Client: The target is a regulatory protein from Clostridioides, or possibly one domain of it, and the binder is an antibody Fv.

Target: MEFLGTRIRERRKELGLTIEQLSEKIDIGYNHLSNIERGRKIPSLSTFLELINALDISADIILKDSVEHVKPNVLNEITNKLEDLNPDQLRTVEEVLTVLIKNLKYLENKD

Starting design: VH: QVQLVQSGAEVKKPGASVKVSCKAFGYTSTDLQSHWVRQAPGQGLEWVGWISIYDGKTNYAQKFQGRVTMTRDTSISTAYMELSRLRSDDTAVYYCARFDESEPDSFIWGQGTMVTVSS VL: DIQMTQSPSSVSASVGDRVTIACRASESNDGSVNWYQQRPGKAPQLLIYAADYLQSGVPSRFSGSGSGTDFTLTINSLQPEDFATYYCQQGFMRRLTFGGGTKLEIK

The two are predicted to dock like this:
Amino acid sequence: MEFLGTRIRERRKELGLTIEQLSEKIDIGYNHLSNIERGRKIPSLSTFLELINALDISADIILKDSVEHVKPNVLNEITNKLEDLNPDQLRTVEEVLTVLIKNLKYLENKD
Amino acid sequence: QVQLVQSGAEVKKPGASVKVSCKAFGYTSTDLQSHWVRQAPGQGLEWVGWISIYDGKTNYAQKFQGRVTMTRDTSISTAYMELSRLRSDDTAVYYCARFDESEPDSFIWGQGTMVTVSS
Amino acid sequence: DIQMTQSPSSVSASVGDRVTIACRASESNDGSVNWYQQRPGKAPQLLIYAADYLQSGVPSRFSGSGSGTDFTLTINSLQPEDFATYYCQQGFMRRLTFGGGTKLEIK
């Protein structure tokens, strides 16, 4: 995940955006974005999607780099399922995944 | 090293305005937010808002919307917070805070400015 | 805005004790929580950032933990200088919020 954060920072700098400008664009706190870029926190799926849209970079480029190191088959399958979707369909997928990830996190803390 | 120096204590009457300054020393970048946090006597910390040193955009806590104005003057590395229509429950120490450029995870705090509102 | 509910509001403890302070966020904030120490008459000082990273120069008896909505600050083996007020603060959103504070007093 440190590589993901570094790639986000590099792309942001390529676009000439300050951390302040990117945090405003995707509506997250400065501290949180700094933590993501420095590899201290992993972005949620919804934050990740907002980042790649704001940075004008395809999900394939970001996910390919991450998948090659850890779990390429599962992440590649997810990416492939998303490739043919239009913007409205992707928005629907994001909404569903956000709810699912919330529930998975709550089930981890259920004891 | 990086330092924030605030203007001196103020005593004001209800209905007046106060403008607190915060001058930054040792910074080499203007891409950081300058935050303002207040603390009433015996109370906790309360975020007032921030101003971008880079472009002057602001974000204020809802409680202060319409009464607070933050500005900055990049030529003298100074941020300002002005609070209008003061009332007695605005009596507090007002702190400015920014991230340290050398350790961007650090919040560097000014020494605080006591603002007393009394009739 | 994310509300931070901090507990307890005060705690009495002795030198050498272990103290745990809790902070609960109203929404999941993915661990972008800071902890501050404030001594009387002084500005707050950062102890912990990103939930569990120790700020440079802070003694190792301080630690942070938590994720989602529940975060804790732990002080192992209290020292006389640790008697102060502690605040949590969320930085996940563009608008910051602080917990109500925990005053740590000598017993």

What is the site like?

Consultant: It spans helices and loops, with acidic E20 and E24, the rings of Y30 and H32, and basic R38, R40 and K41. Target residues go unprefixed, while H: and L: mark the binder's heavy and light chains, each numbered sequentially. Every structure and outcome here is computed, and none is measured. Each design is compared with the best so far, called the reference.

Client: What is the expected effect on affinity of G to W at position L:31?

Consultant: A decrease. L:G31 only grazes K41, and the tryptophan design cannot be placed reliably. The loop may need glycine's small size or flexibility.

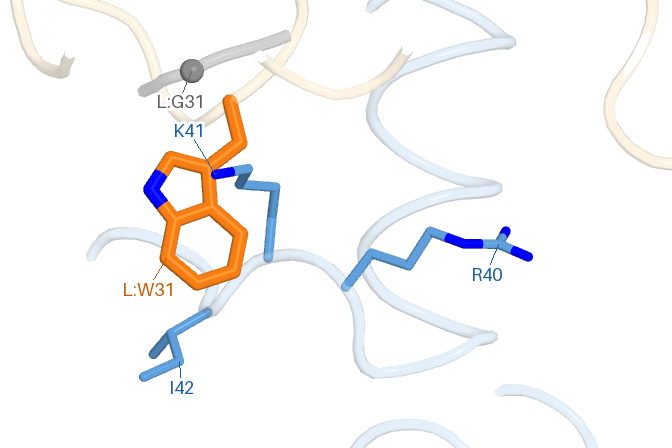
G to W at position L:31, overlaid on the reference pose near R40, K41 and I42, with the old residue gray, the new orange and the target blue. Each close-up shows one of several predicted models, with close polar atoms joined by dashes; a bond that most other predictions lack is treated as absent in the text.

Client: Up, down or flat: where does predicted binding go with P to Y at position H:104 plus Y to D at position L:53?

Consultant: Down. In the reference, H:P104 brushes R38 and L:Y53 rests against R40. Aspartate might seem a natural partner for arginine, but no trustworthy pose emerges, and neither change can be blamed alone.

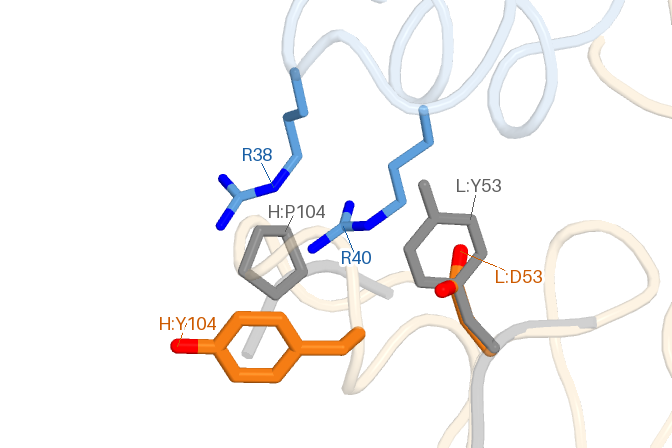
P to Y at position H:104 and Y to D at position L:53, overlaid on the reference pose near R38 and R40.

Client: True or false: F to E at position H:99 makes little difference to modelled binding.

Consultant: False; it deteriorates. H:F99 lies against Y30 and N31. The new pose is uncertain, but a charged group is probably a poor substitute for that ring.

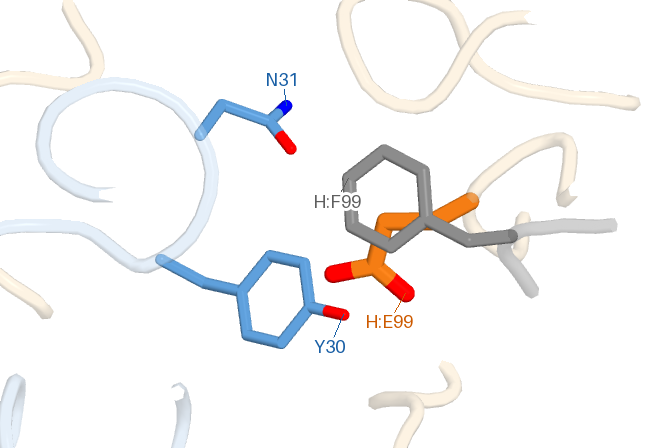
F to E at position H:99, with Y30 and N31.

Client: Consider Q to W at position H:33. Does it raise, lower or preserve predicted binding?

Consultant: Lowers it. H:Q33 fits against E20 and Y30. Tryptophan may be too bulky there, though there is no dependable pose to show a clash.

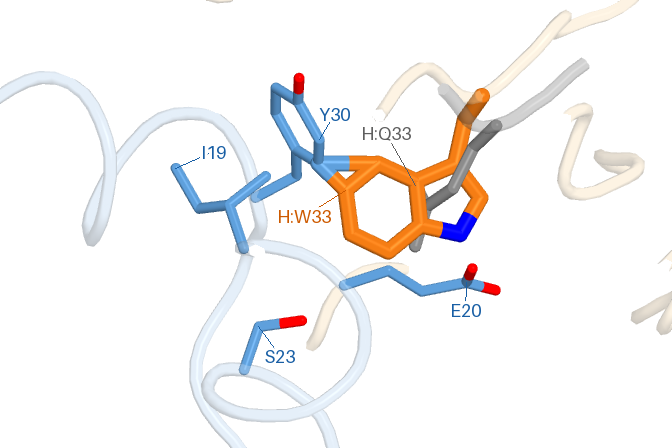
Q to W at position H:33, with I19, E20, S23 and Y30.

Client: Tag the prediction for P to Q at position H:104: better, worse or tie?

Consultant: Worse. The proline's faint contact with R38 explains little, and the new design's placement is unresolved. Proline restricts the backbone, so it may hold CDR-H3 in a useful shape.

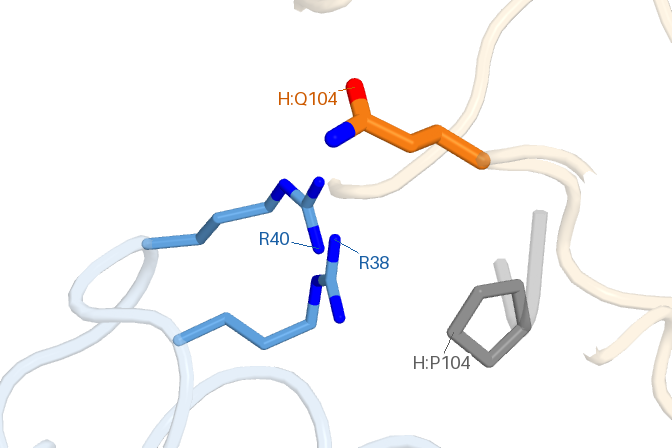
P to Q at position H:104, overlaid on the reference pose near R38 and R40.

Client: Rate F to K at position H:99 for expected binding: helps, hurts or neutral?

Consultant: Hurts. The ring against Y30 and N31 is again removed, and the pose is again doubtful. With both charges faring poorly, the position seems to prefer an uncharged packing surface.

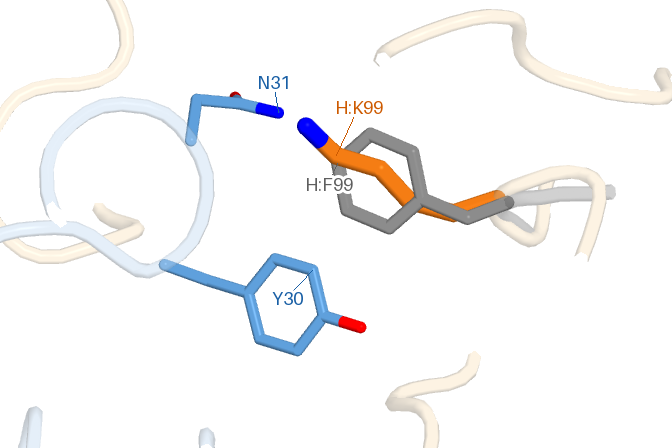
F to K at position H:99, overlaid on the reference pose near Y30 and N31.

Client: What shift in affinity is expected from G to Q at position L:31 with F to T at position L:92?

Consultant: A decrease, so the starting design remains the reference. There, L:G31 skims K41, while L:F92 leans on H32 and hydrogen-bonds to G29, backbone to backbone. Losing the ring, the glycine or both could matter, but the new contacts cannot be read with confidence.

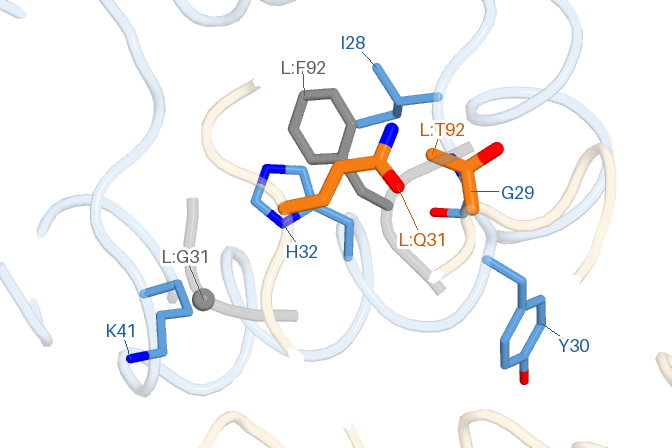
G to Q at position L:31 and F to T at position L:92, overlaid on the reference pose near G29, H32 and K41.

Client: Up, down or flat: how does D to E at position L:30 affect predicted binding?

Consultant: Up, and this becomes the reference. L:D30 simply rests on H32. L:E30 keeps that packing, lies against S44, and hydrogen-bonds to H32, T47 and both the side chain and backbone of S44. The charge is unchanged, so the extra methylene's reach probably matters. Elsewhere, H:Q33 replaces H:S52 in bonding to E20, H:D31 bonds to the I19 backbone, and L:F92 meets I28.

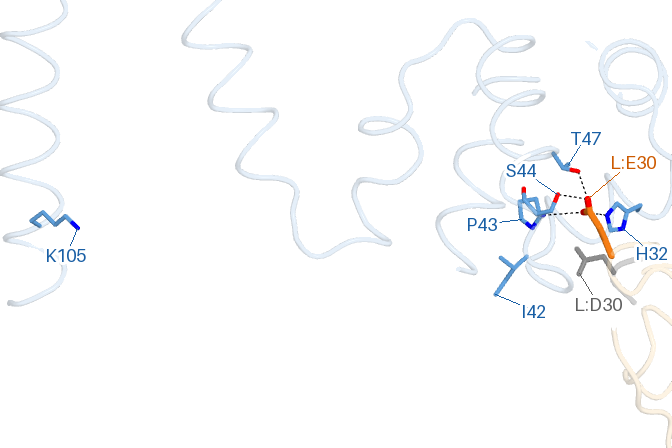
D to E at position L:30, with H32, S44 and T47.

Client: True or false: Q to E at position H:33 leaves computed binding much as it is.

Consultant: False; it weakens. H:Q33 hydrogen-bonds to E20 and touches Y30. Glutamate loses those contacts and sets a negative charge beside E20, so repulsion is a likely cause. H:D31 also loses contacts with I19 and Y30.

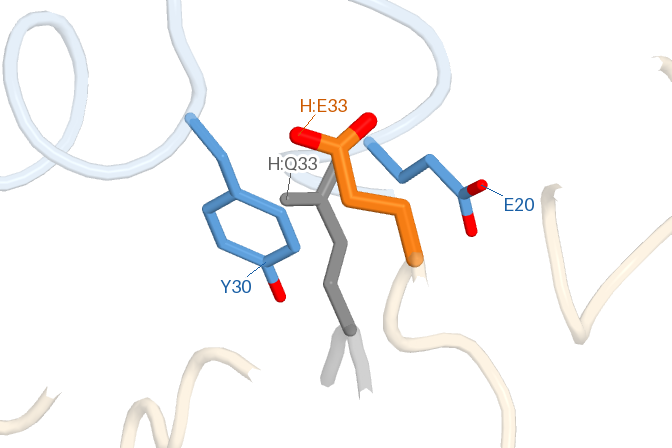
Q to E at position H:33, with E20 and Y30.

Client: Take K to Y at position H:57. Is it predicted to raise, lower or preserve binding?

Consultant: Lower it. H:K57 forms a salt bridge with E24, which tyrosine hardly reaches. A bridge appears between H:D105 and R38, but apparently does not compensate.

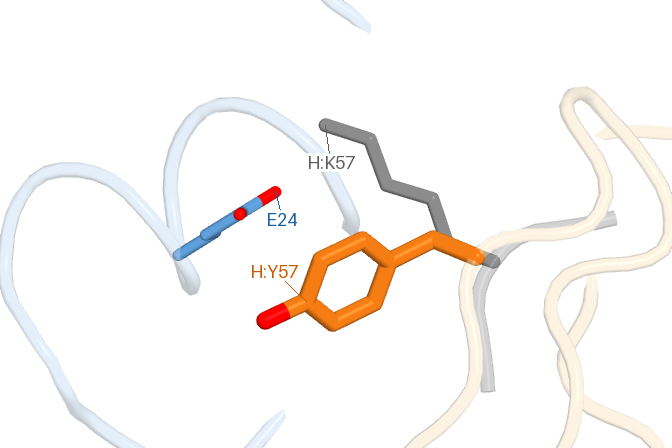
K to Y at position H:57, with E24.

Client: Better, worse or tie: what is predicted for Y to E at position L:49 with M to S at position L:93?

Consultant: Better, and both changes join the reference. L:Y49, a framework residue, lies against R40. Glutamate instead forms salt bridges with R38 and R40, hydrogen-bonds to N31 and contacts N35. L:N34 also gains a bond to N31. Either residue at L:93 only skims I28 and G29. The contacts point toward L:49, but the paired changes leave the credit unsettled.

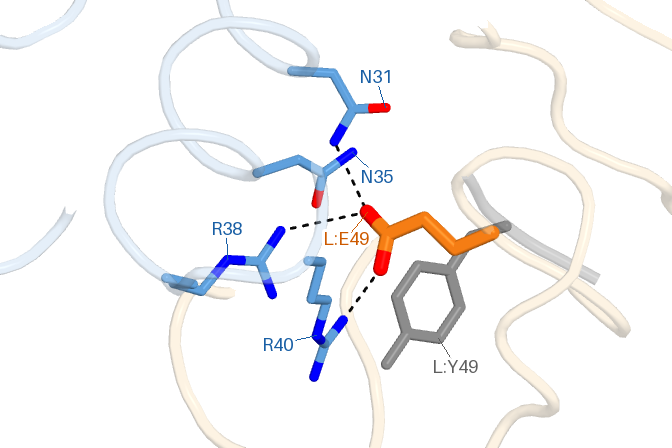
Y to E at position L:49, with N31, N35, R38 and R40.

Client: Does D to F at position H:55 help or hurt modelled binding, or is it neutral?

Consultant: It hurts. H:D55 scarcely meets Q21, whereas phenylalanine settles against T18 and Q21. However, H:D31 loses a salt bridge with R12 and sits near the like-charged E20, while H:Q33 and H:W50 lose contacts with E20. These shifts may outweigh the added packing and a regained bond from H:S52 to E20.

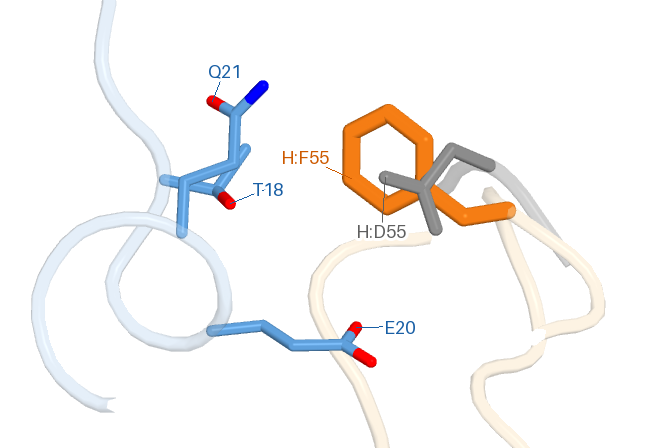
D to F at position H:55, with T18, E20 and Q21.

Client: What is the expected effect on affinity of S to R at position L:93?

Consultant: None to speak of, so serine stays. It only brushes I28 and G29, while L:R93 lies along D27 and hydrogen-bonds to the backbones of D27 and G29. Losses may cancel those gains: the bridge from H:D31 to R12, and the packing of L:E30 against H32 and L:F92 against I28.

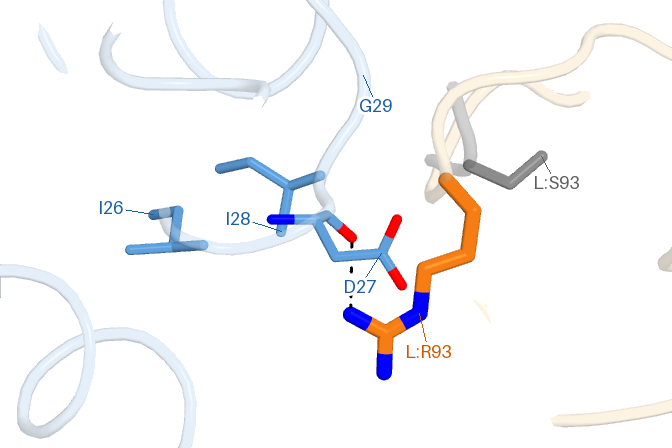
S to R at position L:93, with D27, I28 and G29.

Client: Is computed binding up, down or flat with E to N at position L:49?

Consultant: Flat, and the reference keeps glutamate. Asparagine gives up the bridges to R38 and R40 and the bond to N31, and hydrogen-bonds to N35 instead. This suggests that a polar side chain suffices, and that the salt bridges matter less than they appear to.

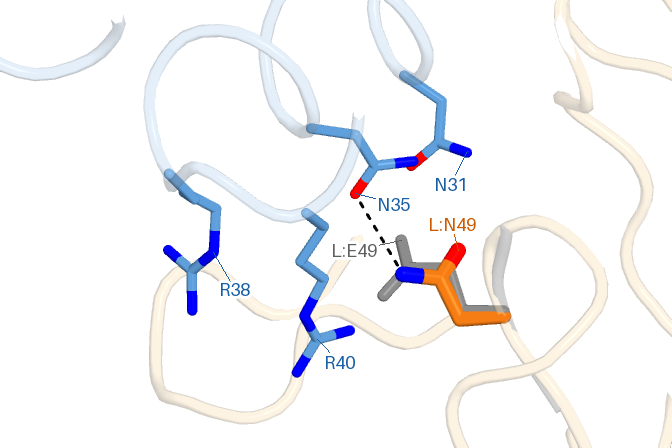
E to N at position L:49, with N31, N35, R38 and R40.

Client: True or false: D to Y at position H:55 hardly alters predicted binding.

Consultant: False; it declines. Where aspartate just grazes Q21, tyrosine contacts T18 and Q21 and hydrogen-bonds to the latter. But H:Y54 comes off T18, and L:R94 loses a salt bridge with E20. As with phenylalanine, a ring here seems to gain its contacts at the expense of others.

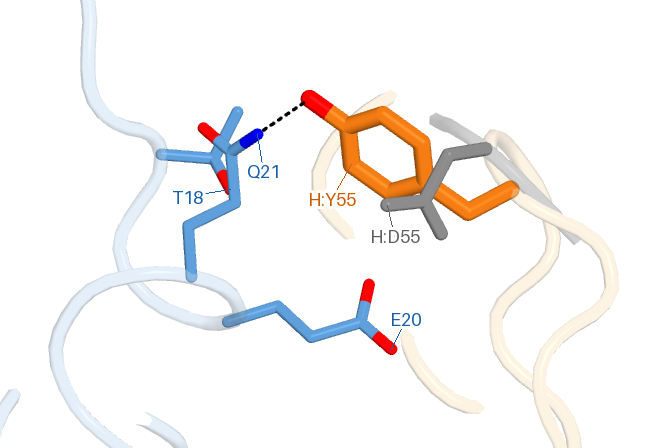
D to Y at position H:55, with T18, E20 and Q21.

Client: Consider L to A at position H:32. Does it raise, lower or preserve expected binding?

Consultant: Raises it, making this the reference. Leucine and alanine alike have only marginal contact with Y30, and the gains lie nearby. H:D31 adds a hydrogen bond to Y30, while H:E101 meets I19 and bonds to Y30 through its own backbone. The smaller side chain may let CDR-H1 and CDR-H3 settle closer to the target.

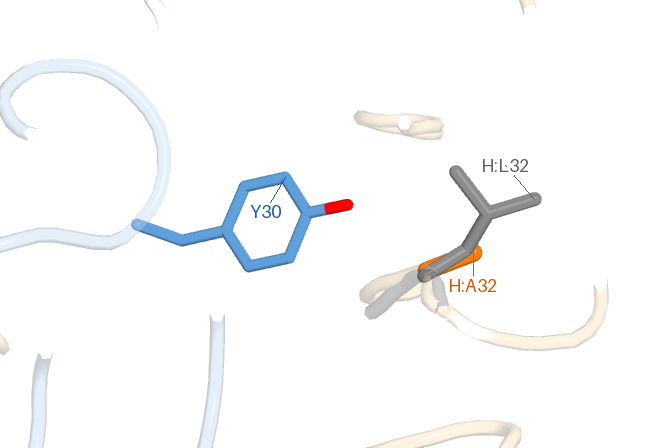
L to A at position H:32, with Y30.

Client: Tag the prediction for D to S at position H:31 plus Y to R at position H:54: better, worse or tie?

Consultant: Worse. H:D31 bridges to R12, lies against T18, I19 and Y30, and hydrogen-bonds to Y30 and the I19 backbone. Serine retains only the T18 contact. At H:54, either residue rests on T18, and elsewhere L:R94 loses a bond to S23. The missing aspartate is a plausible cause, though its effect is not isolated.

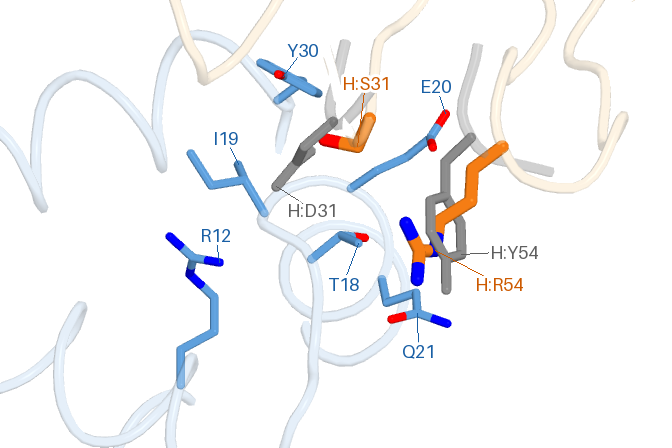
D to S at position H:31 and Y to R at position H:54, with R12, T18, I19 and Y30.

Client: Rate K to S at position H:57 with F to W at position H:107 for predicted binding: helps, hurts or neutral?

Consultant: Hurts. Serine gives up lysine's packing and salt bridge with E24 and merely grazes E20. H:F107 has no consistent target contact, whereas tryptophan reaches N31, and H:F99 trades N31 for R38. Either change could contribute, though the result agrees with the earlier cost of replacing H:K57.

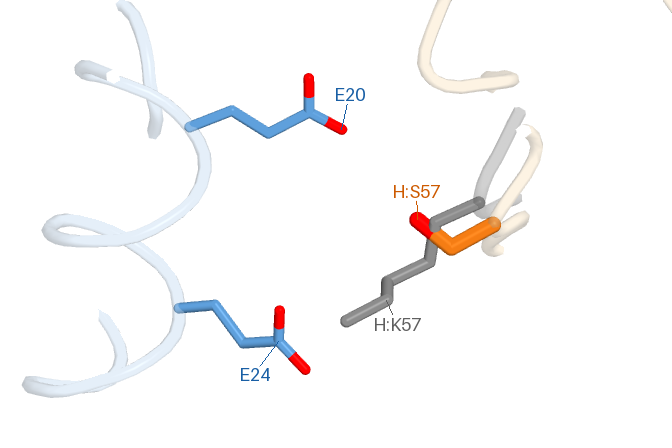
K to S at position H:57, with E20 and E24.

Client: Which design comes out best overall?

Consultant: The one combining D to E at position L:30, Y to E at position L:49, M to S at position L:93 and L to A at position H:32. It is predicted to be far better than the start, with moderate confidence in its interface.

Final design: VH: QVQLVQSGAEVKKPGASVKVSCKAFGYTSTDAQSHWVRQAPGQGLEWVGWISIYDGKTNYAQKFQGRVTMTRDTSISTAYMELSRLRSDDTAVYYCARFDESEPDSFIWGQGTMVTVSS VL: DIQMTQSPSSVSASVGDRVTIACRASESNEGSVNWYQQRPGKAPQLLIEAADYLQSGVPSRFSGSGSGTDFTLTINSLQPEDFATYYCQQGFSRRLTFGGGTKLEIK

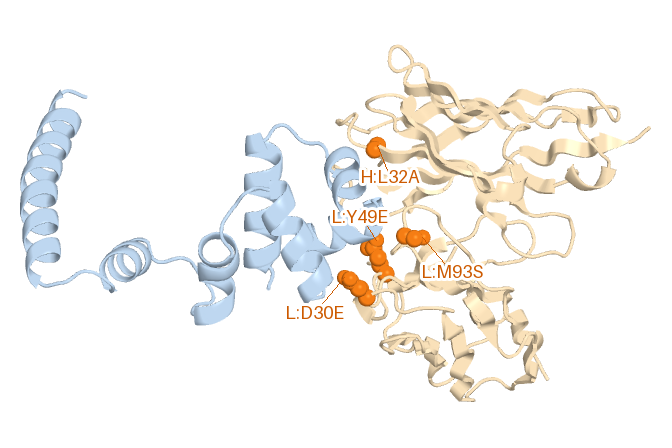
The whole final complex, with the target pale blue, the binder pale orange and side chains that differ from the start as orange spheres.

Client: What does this target want from a binder?

Consultant: On the light chain, the predictions favor glutamate at L:30, long enough to hydrogen-bond to H32, S44 and T47. At L:49, near N35 and R40, polar glutamate and asparagine do about equally well, and L:93 accepts serine or arginine.

On the heavy chain, they favor an uncharged ring at H:99 against Y30 and N31, a neutral amide at H:33 beside E20 and Y30, a positive charge at H:57 for E24, and a small side chain at H:32. They also support keeping the acid at H:31 for R12 and Y30, and the rings at H:54, L:53 and L:92 for T18, R40 and H32 respectively, though that evidence comes from paired changes.

They disfavor either charge at H:99, an acid or a bulky ring at H:33, aromatics at H:55, and replacing L:G31 or H:P104, however lightly those touch the target. Above all, they favor side chains that fit in with the surrounding interface, since a new contact can cost existing ones.